# A minibinder against the helix and strand edge of FabZ

An aspartate, carrying a negative charge beside a run of aliphatic side chains, marks the binding site on FabZ, the 3-hydroxyacyl-[acyl-carrier-protein] dehydratase of Betaproteobacteria. An 80-residue minibinder meets this site with its first helix and fourth strand.

Target sequence: MKKQTPLAIPANHPAFKGHFPGTPIVPGVVLLDEVMHAIATDTGLVASAWQISSVKFLSPLKPAETVIIAHEQLANGSIKFEVLTDNRQIVTGSLTPSKQNS

Starting binder: HNYKLIFEGPVKDNFRIQLEDVAELIDRMLLRRQGARVYEATVRILSQTDEEARGRMTVRYRDKNGNETILEIDFLLVRQ

Computed backbone of the complex, before any changes:
Amino acid sequence: MKKQTPLAIPANHPAFKGHFPGTPIVPGVVLLDEVMHAIATDTGLVASAWQISSVKFLSPLKPAETVIIAHEQLANGSIKFEVLTDNRQIVTGSLTPSKQNS
Amino acid sequence: HNYKLIFEGPVKDNFRIQLEDVAELIDRMLLRRQGARVYEATVRILSQTDEEARGRMTVRYRDKNGNETILEIDFLLVRQ
Repeated sequence: MKKQTPLAIPANHPAFKGHFPGTPIVPGVVLLDEVMHAIATDTGLVASAWQISSVKFLSPLKPAETVIIAHEQLANGSIKFEVLTDNRQIVTGSLTPSKQNS
Repeated sequence: HNYKLIFEGPVKDNFRIQLEDVAELIDRMLLRRQGARVYEATVRILSQTDEEARGRMTVRYRDKNGNETILEIDFLLVRQ
């Protein structure tokens, strides 16, 4: 079942200040952290219950751009996720259950 | 950087800069927060034009329990 969560990353996020200004691919990793939080909220499990096993970075995201996080748990227990803006996929990937006690 | 970043083959400068930024953020914002430490990331370019690069980054890290673990990243980068 698909779930959608709106998200915006602030323009002053540390990911932008620790790197060259205007490097749009850098926010993709910040989006992965937010994906983990959105999935923890939806599943009721701590974020560390999931481990990112694969990622595809498809398009850059500008600071403060608004996106939707969509995710779906598969029959095998993995979660497939994507982050979208307008008609553009930003990042997609998969989570598997982590070995951590959760 | 406290890890090795290895490019297996030629990488155009724009994409190299983007991949260096991605590796640093994965280490700092994703893995270190879980108690993990990256020790090596390897980039292999599968196809590359002036406008796009496709490839795979393999991030090798030790998790909080000391186990060696791998994160595979498929990327499609566009020229900035």

All structures and binding outcomes here are computed rather than measured. Each step mutates the reference, the best design so far. Target residues are labelled as such; all others belong to the binder.

## The helix face and the paired strand

In step 1, L30M likely means far worse binding. L30 in helix 1 rests against target L32 and I52, whereas the variant cannot be placed confidently. Branched leucine may suit this patch better than flexible methionine.

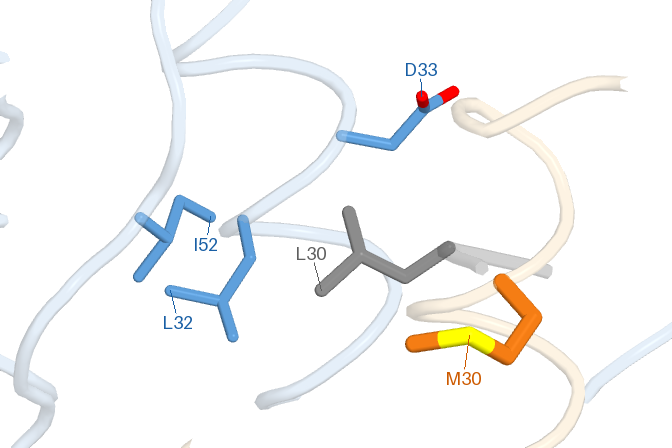
L30M overlaid on the earlier pose, with the old side chain gray, the new one orange and target L32, D33 and I52 blue. The close-ups each come from a single predicted structure, whose polar contacts are dashed; some don't hold up in repeat predictions, and the text doesn't count them.

With E72W and Q80Y in step 2, the target is predicted to be engaged less well than by the reference. E72 in strand 4 pairs its backbone with target V55, and terminal Q80 only grazes target G22. No reliable pose emerges, and the two effects cannot be separated.

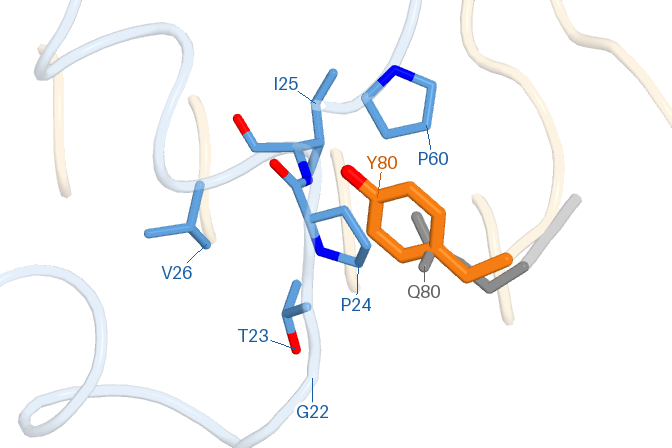
Q80Y overlaid on the earlier pose, near target G22, T23 and P24.

With L25F and L30Q in step 3, the binder is expected to underperform the reference by far. Both helix leucines make nonpolar contacts, L25 with target V26 and V29. The variant's placement is uncertain, but a second loss involving position 30 suggests a preference for leucine there.

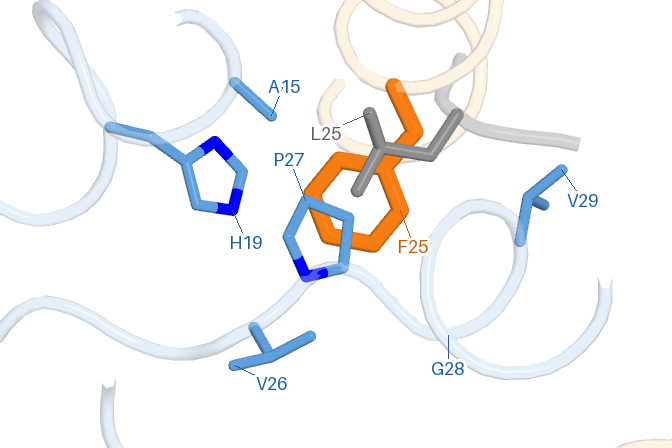
L25F beside target H19, V26 and V29.

Introduced in step 4, V22E produces a large predicted gain in binding. V22 in helix 1 leans on target I25; glutamate instead hydrogen-bonds to the backbone of target G28 and V29. These residues begin a helix, where free amide groups plausibly welcome a carboxylate. M29 also gains contact with target L32 and D33, and R32 forms a salt bridge to that aspartate, although L30 leaves target I52. This variant becomes the reference.

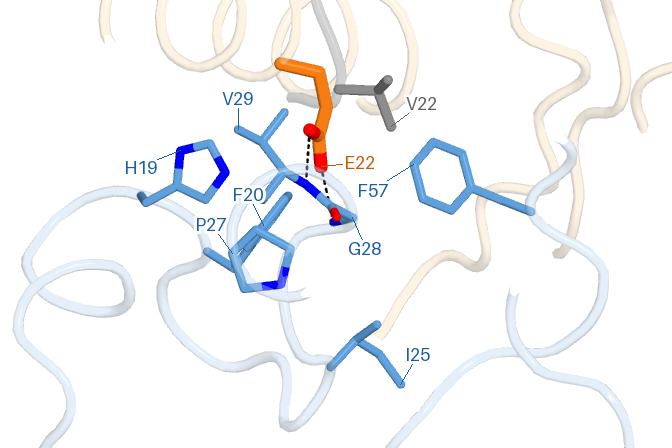
V22E near target I25, G28 and V29.

For M29E in step 5, the verdict is likely far worse binding. M29 in helix 1 lies across target V29, L32 and D33. The variant has no dependable pose; presumably a carboxylate is unwelcome between nonpolar side chains and another acid.

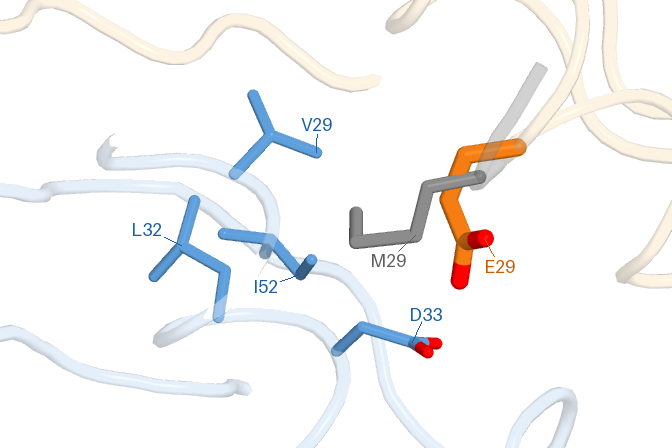
M29E overlaid on the earlier pose, facing target V29, L32 and D33.

With R33H and Q80H in step 6, modelled engagement is worse than in the reference. In helix 1, histidine replaces the salt bridge to target D33 with a hydrogen bond, and neighbouring Q34 loses target A47 and S48. H80 gains a hydrogen bond to target T23. The lost charge pairing may outweigh that addition, though neither mutation is tested alone.

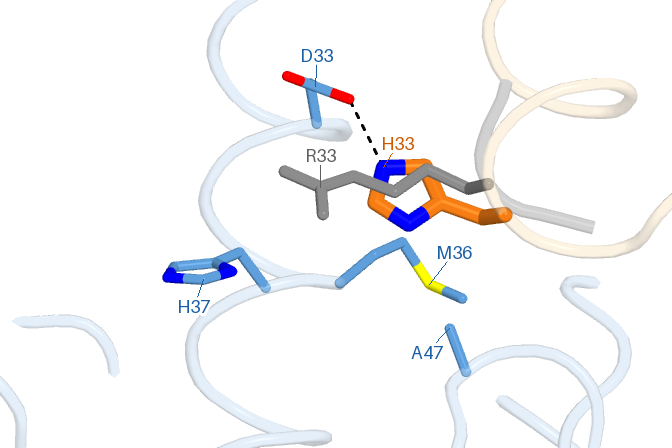
R33H among target D33, M36, H37 and A47.

Carrying E22Y and Q34N in step 7, the binder is predicted to fall far short of the reference. Tyrosine touches target V29 but lacks glutamate's backbone hydrogen bonds. Further along helix 1, the shorter asparagine gives up those from Q34 to the backbone of target A47 and W50. Either loss could loosen the helix's hold.

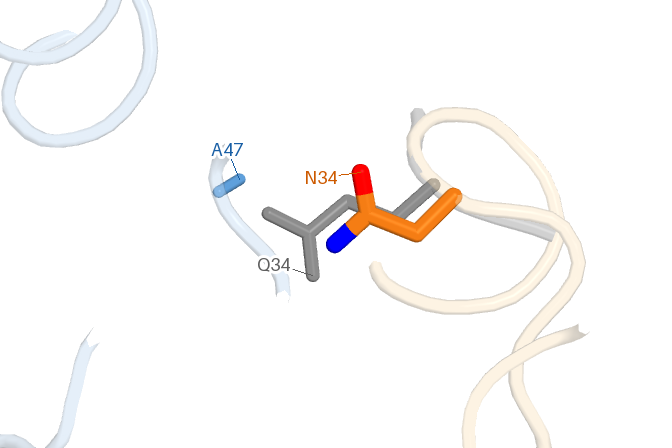
Q34N near target A47, with the old binder overlaid on the new pose.

## The sheet and the neighbouring helix contacts

In step 8, I73L and V78A produce a large loss in computed binding. Both lie in strand 4. Leucine keeps contact with target F57 and adds target V55, while alanine loses only glancing contacts with target I25 and P60. Elsewhere, contacts with target A47 and N101 disappear. These modest changes do not explain the size of the loss.

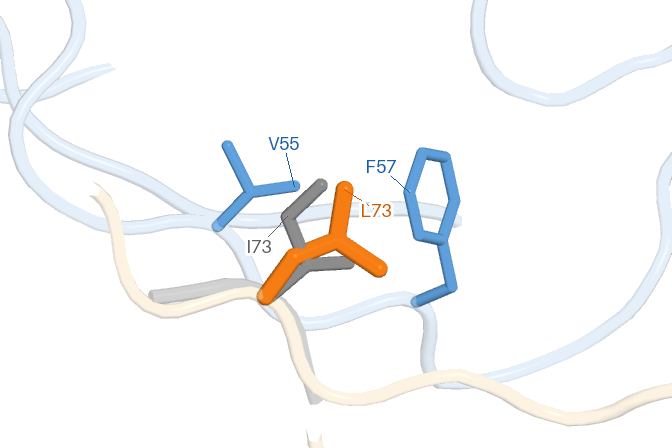
I73L against target V55 and F57.

In step 9, I26L with T69Y likely means better binding. Position 26 in helix 1 stays against target V29. In strand 4, tyrosine keeps contact with target Q51 but trades threonine's hydrogen bond to it for one to the backbone of target K99. E22 also settles against target P27 and V29, and M29 reaches target M36. Tyrosine's reach may help, but the gain belongs to the pair, and both enter the reference.

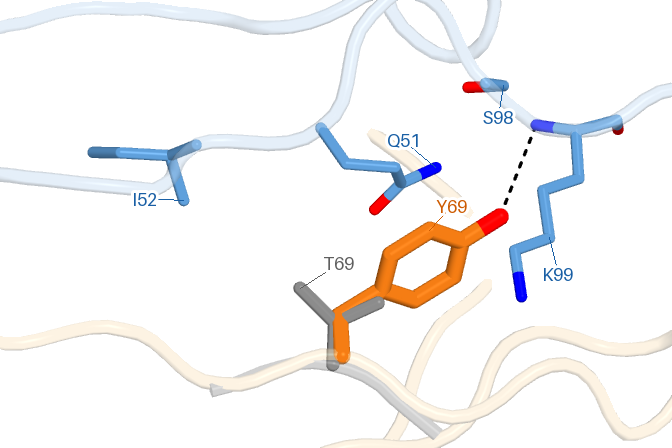
T69Y beside target Q51, S98 and K99.

With E22M and L76S in step 10, the target is expected to be engaged far less well. Methionine touches target V29 but loses the backbone hydrogen bonds, again pointing to the carboxylate's value. Serine in strand 4 gives up leucine's contact with target S59. The whole pose changes, which further blurs attribution.

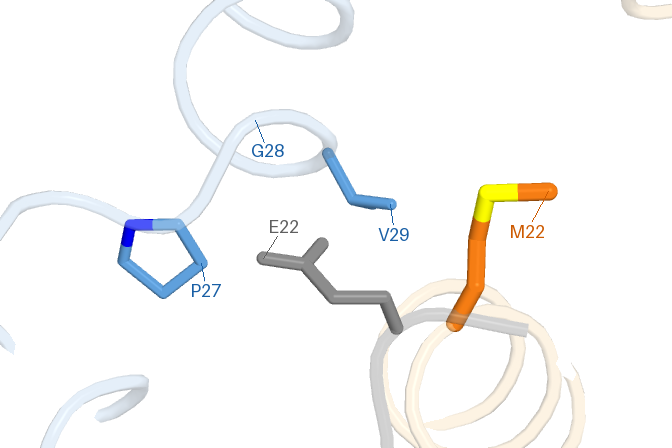
E22M near target P27, G28 and V29.

With M29W and N67L in step 11, the binder underperforms the reference in the prediction. Tryptophan keeps methionine's partners and adds a hydrogen bond to target D33, while position 67 in strand 4 still meets target K99. However, E22 loses its hold on target V29, and R33 leaves target H37. The bulky ring may displace the helix.

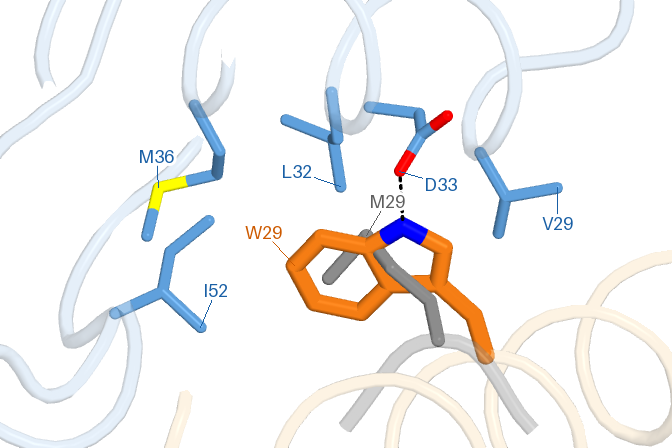
M29W against target V29, L32, D33 and M36.

Introduced in step 12, Y61T produces essentially no net change in predicted binding and is not retained. Y61 in strand 3 hydrogen-bonds to target Q51 and the backbone of target I52, whereas threonine makes no lasting contact. Q34 picks up hydrogen bonds to both residues, which may compensate.

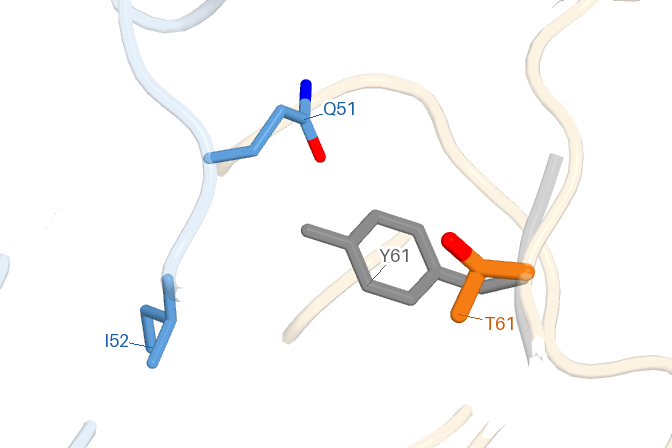
Y61T near target Q51 and I52.

For Y69F in step 13, the result is likely worse binding. Removing the hydroxyl removes the bond to the backbone of target K99, and the ring now only brushes target Q51. Y61 and N67 lose packing contacts too, suggesting that the hydroxyl steadies this corner.

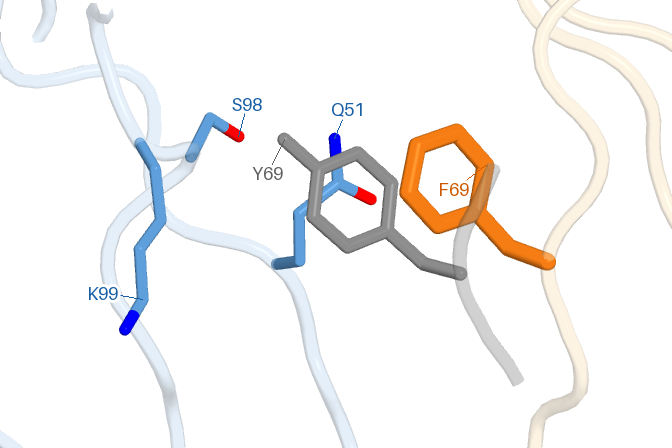
Y69F beside target Q51, S98 and K99.

## Along helix 1 and the middle of strand 4

With R33Y and L71Q in step 14, computed engagement is far worse than in the reference. The pair removes the charge that meets target D33 and puts a polar group where L71 covers target I52, S53 and S54. Either could matter, and no trustworthy pose is available.

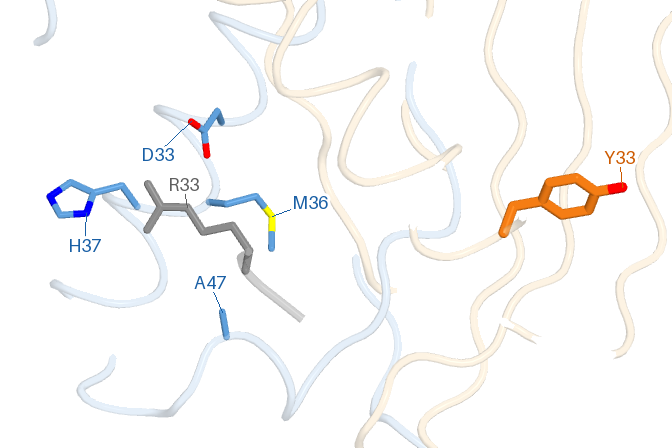
R33Y overlaid on the earlier pose, near target D33, M36 and H37.

With D21Y and L25G in step 15, the binder is predicted to roughly match the reference, which stays unchanged. D21 in helix 1 has no persistent contact, whereas tyrosine lies against target H19, F20 and P27 and hydrogen-bonds to the backbone of target A15. Glycine nearly abandons target V29, and E22 and L26 lose their packing there. The gains and losses may cancel.

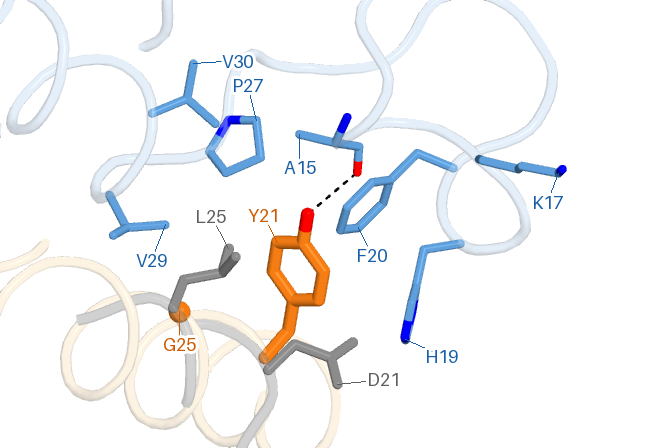
D21Y and L25G near target A15, H19, F20, P27 and V29.

In step 16, L71W produces a large loss in modelled binding. Tryptophan keeps target I52 but exchanges target S53 and S54 for target M36 and W50, and the binder sits differently. The ring is probably too large for leucine's place beside the paired strands.

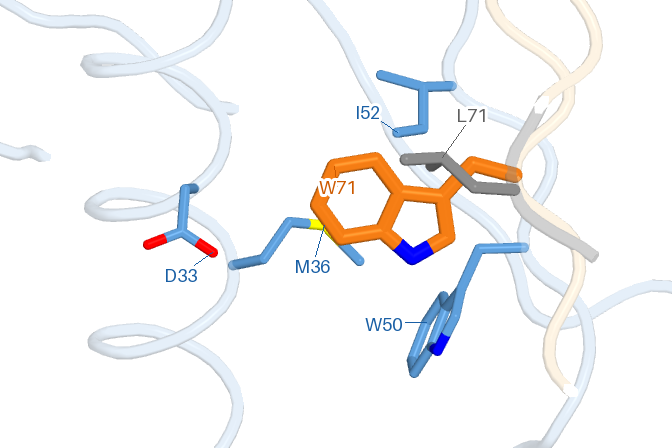
L71W near target M36, W50 and I52, with the old binder overlaid on the new pose.

## The whole interface

The best design is that of step 9, carrying V22E, I26L and T69Y. It is predicted to bind far better than the start, with a confidently modelled interface.

Final binder: HNYKLIFEGPVKDNFRIQLEDEAELLDRMLLRRQGARVYEATVRILSQTDEEARGRMTVRYRDKNGNEYILEIDFLLVRQ

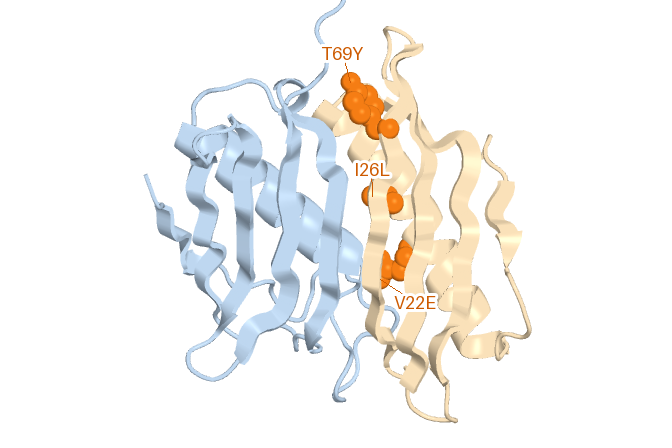
The final complex, with the target pale blue, the binder pale orange and the side chains of E22, L26 and Y69 as orange spheres.

On helix 1, the predictions favor glutamate at position 22, bonded to the backbone of target G28 and V29. Nonpolar L25, L26 and M29 surround target V29, and R32 and R33 pair with target D33. On strand 4, they favor leucine at position 71 and tyrosine, with its hydroxyl, at position 69, while the backbones of E72 and D74 pair with target S53, V55 and F57. Position 61 tolerates threonine, and position 25 tolerates glycine when accompanied by Y21.

The predictions disfavor an acid at position 29, methionine at 30, phenylalanine at 69 and tryptophan at 71. On the evidence of paired mutations only, they also favor keeping E22 and R33, and leaving I73 and V78 as they are.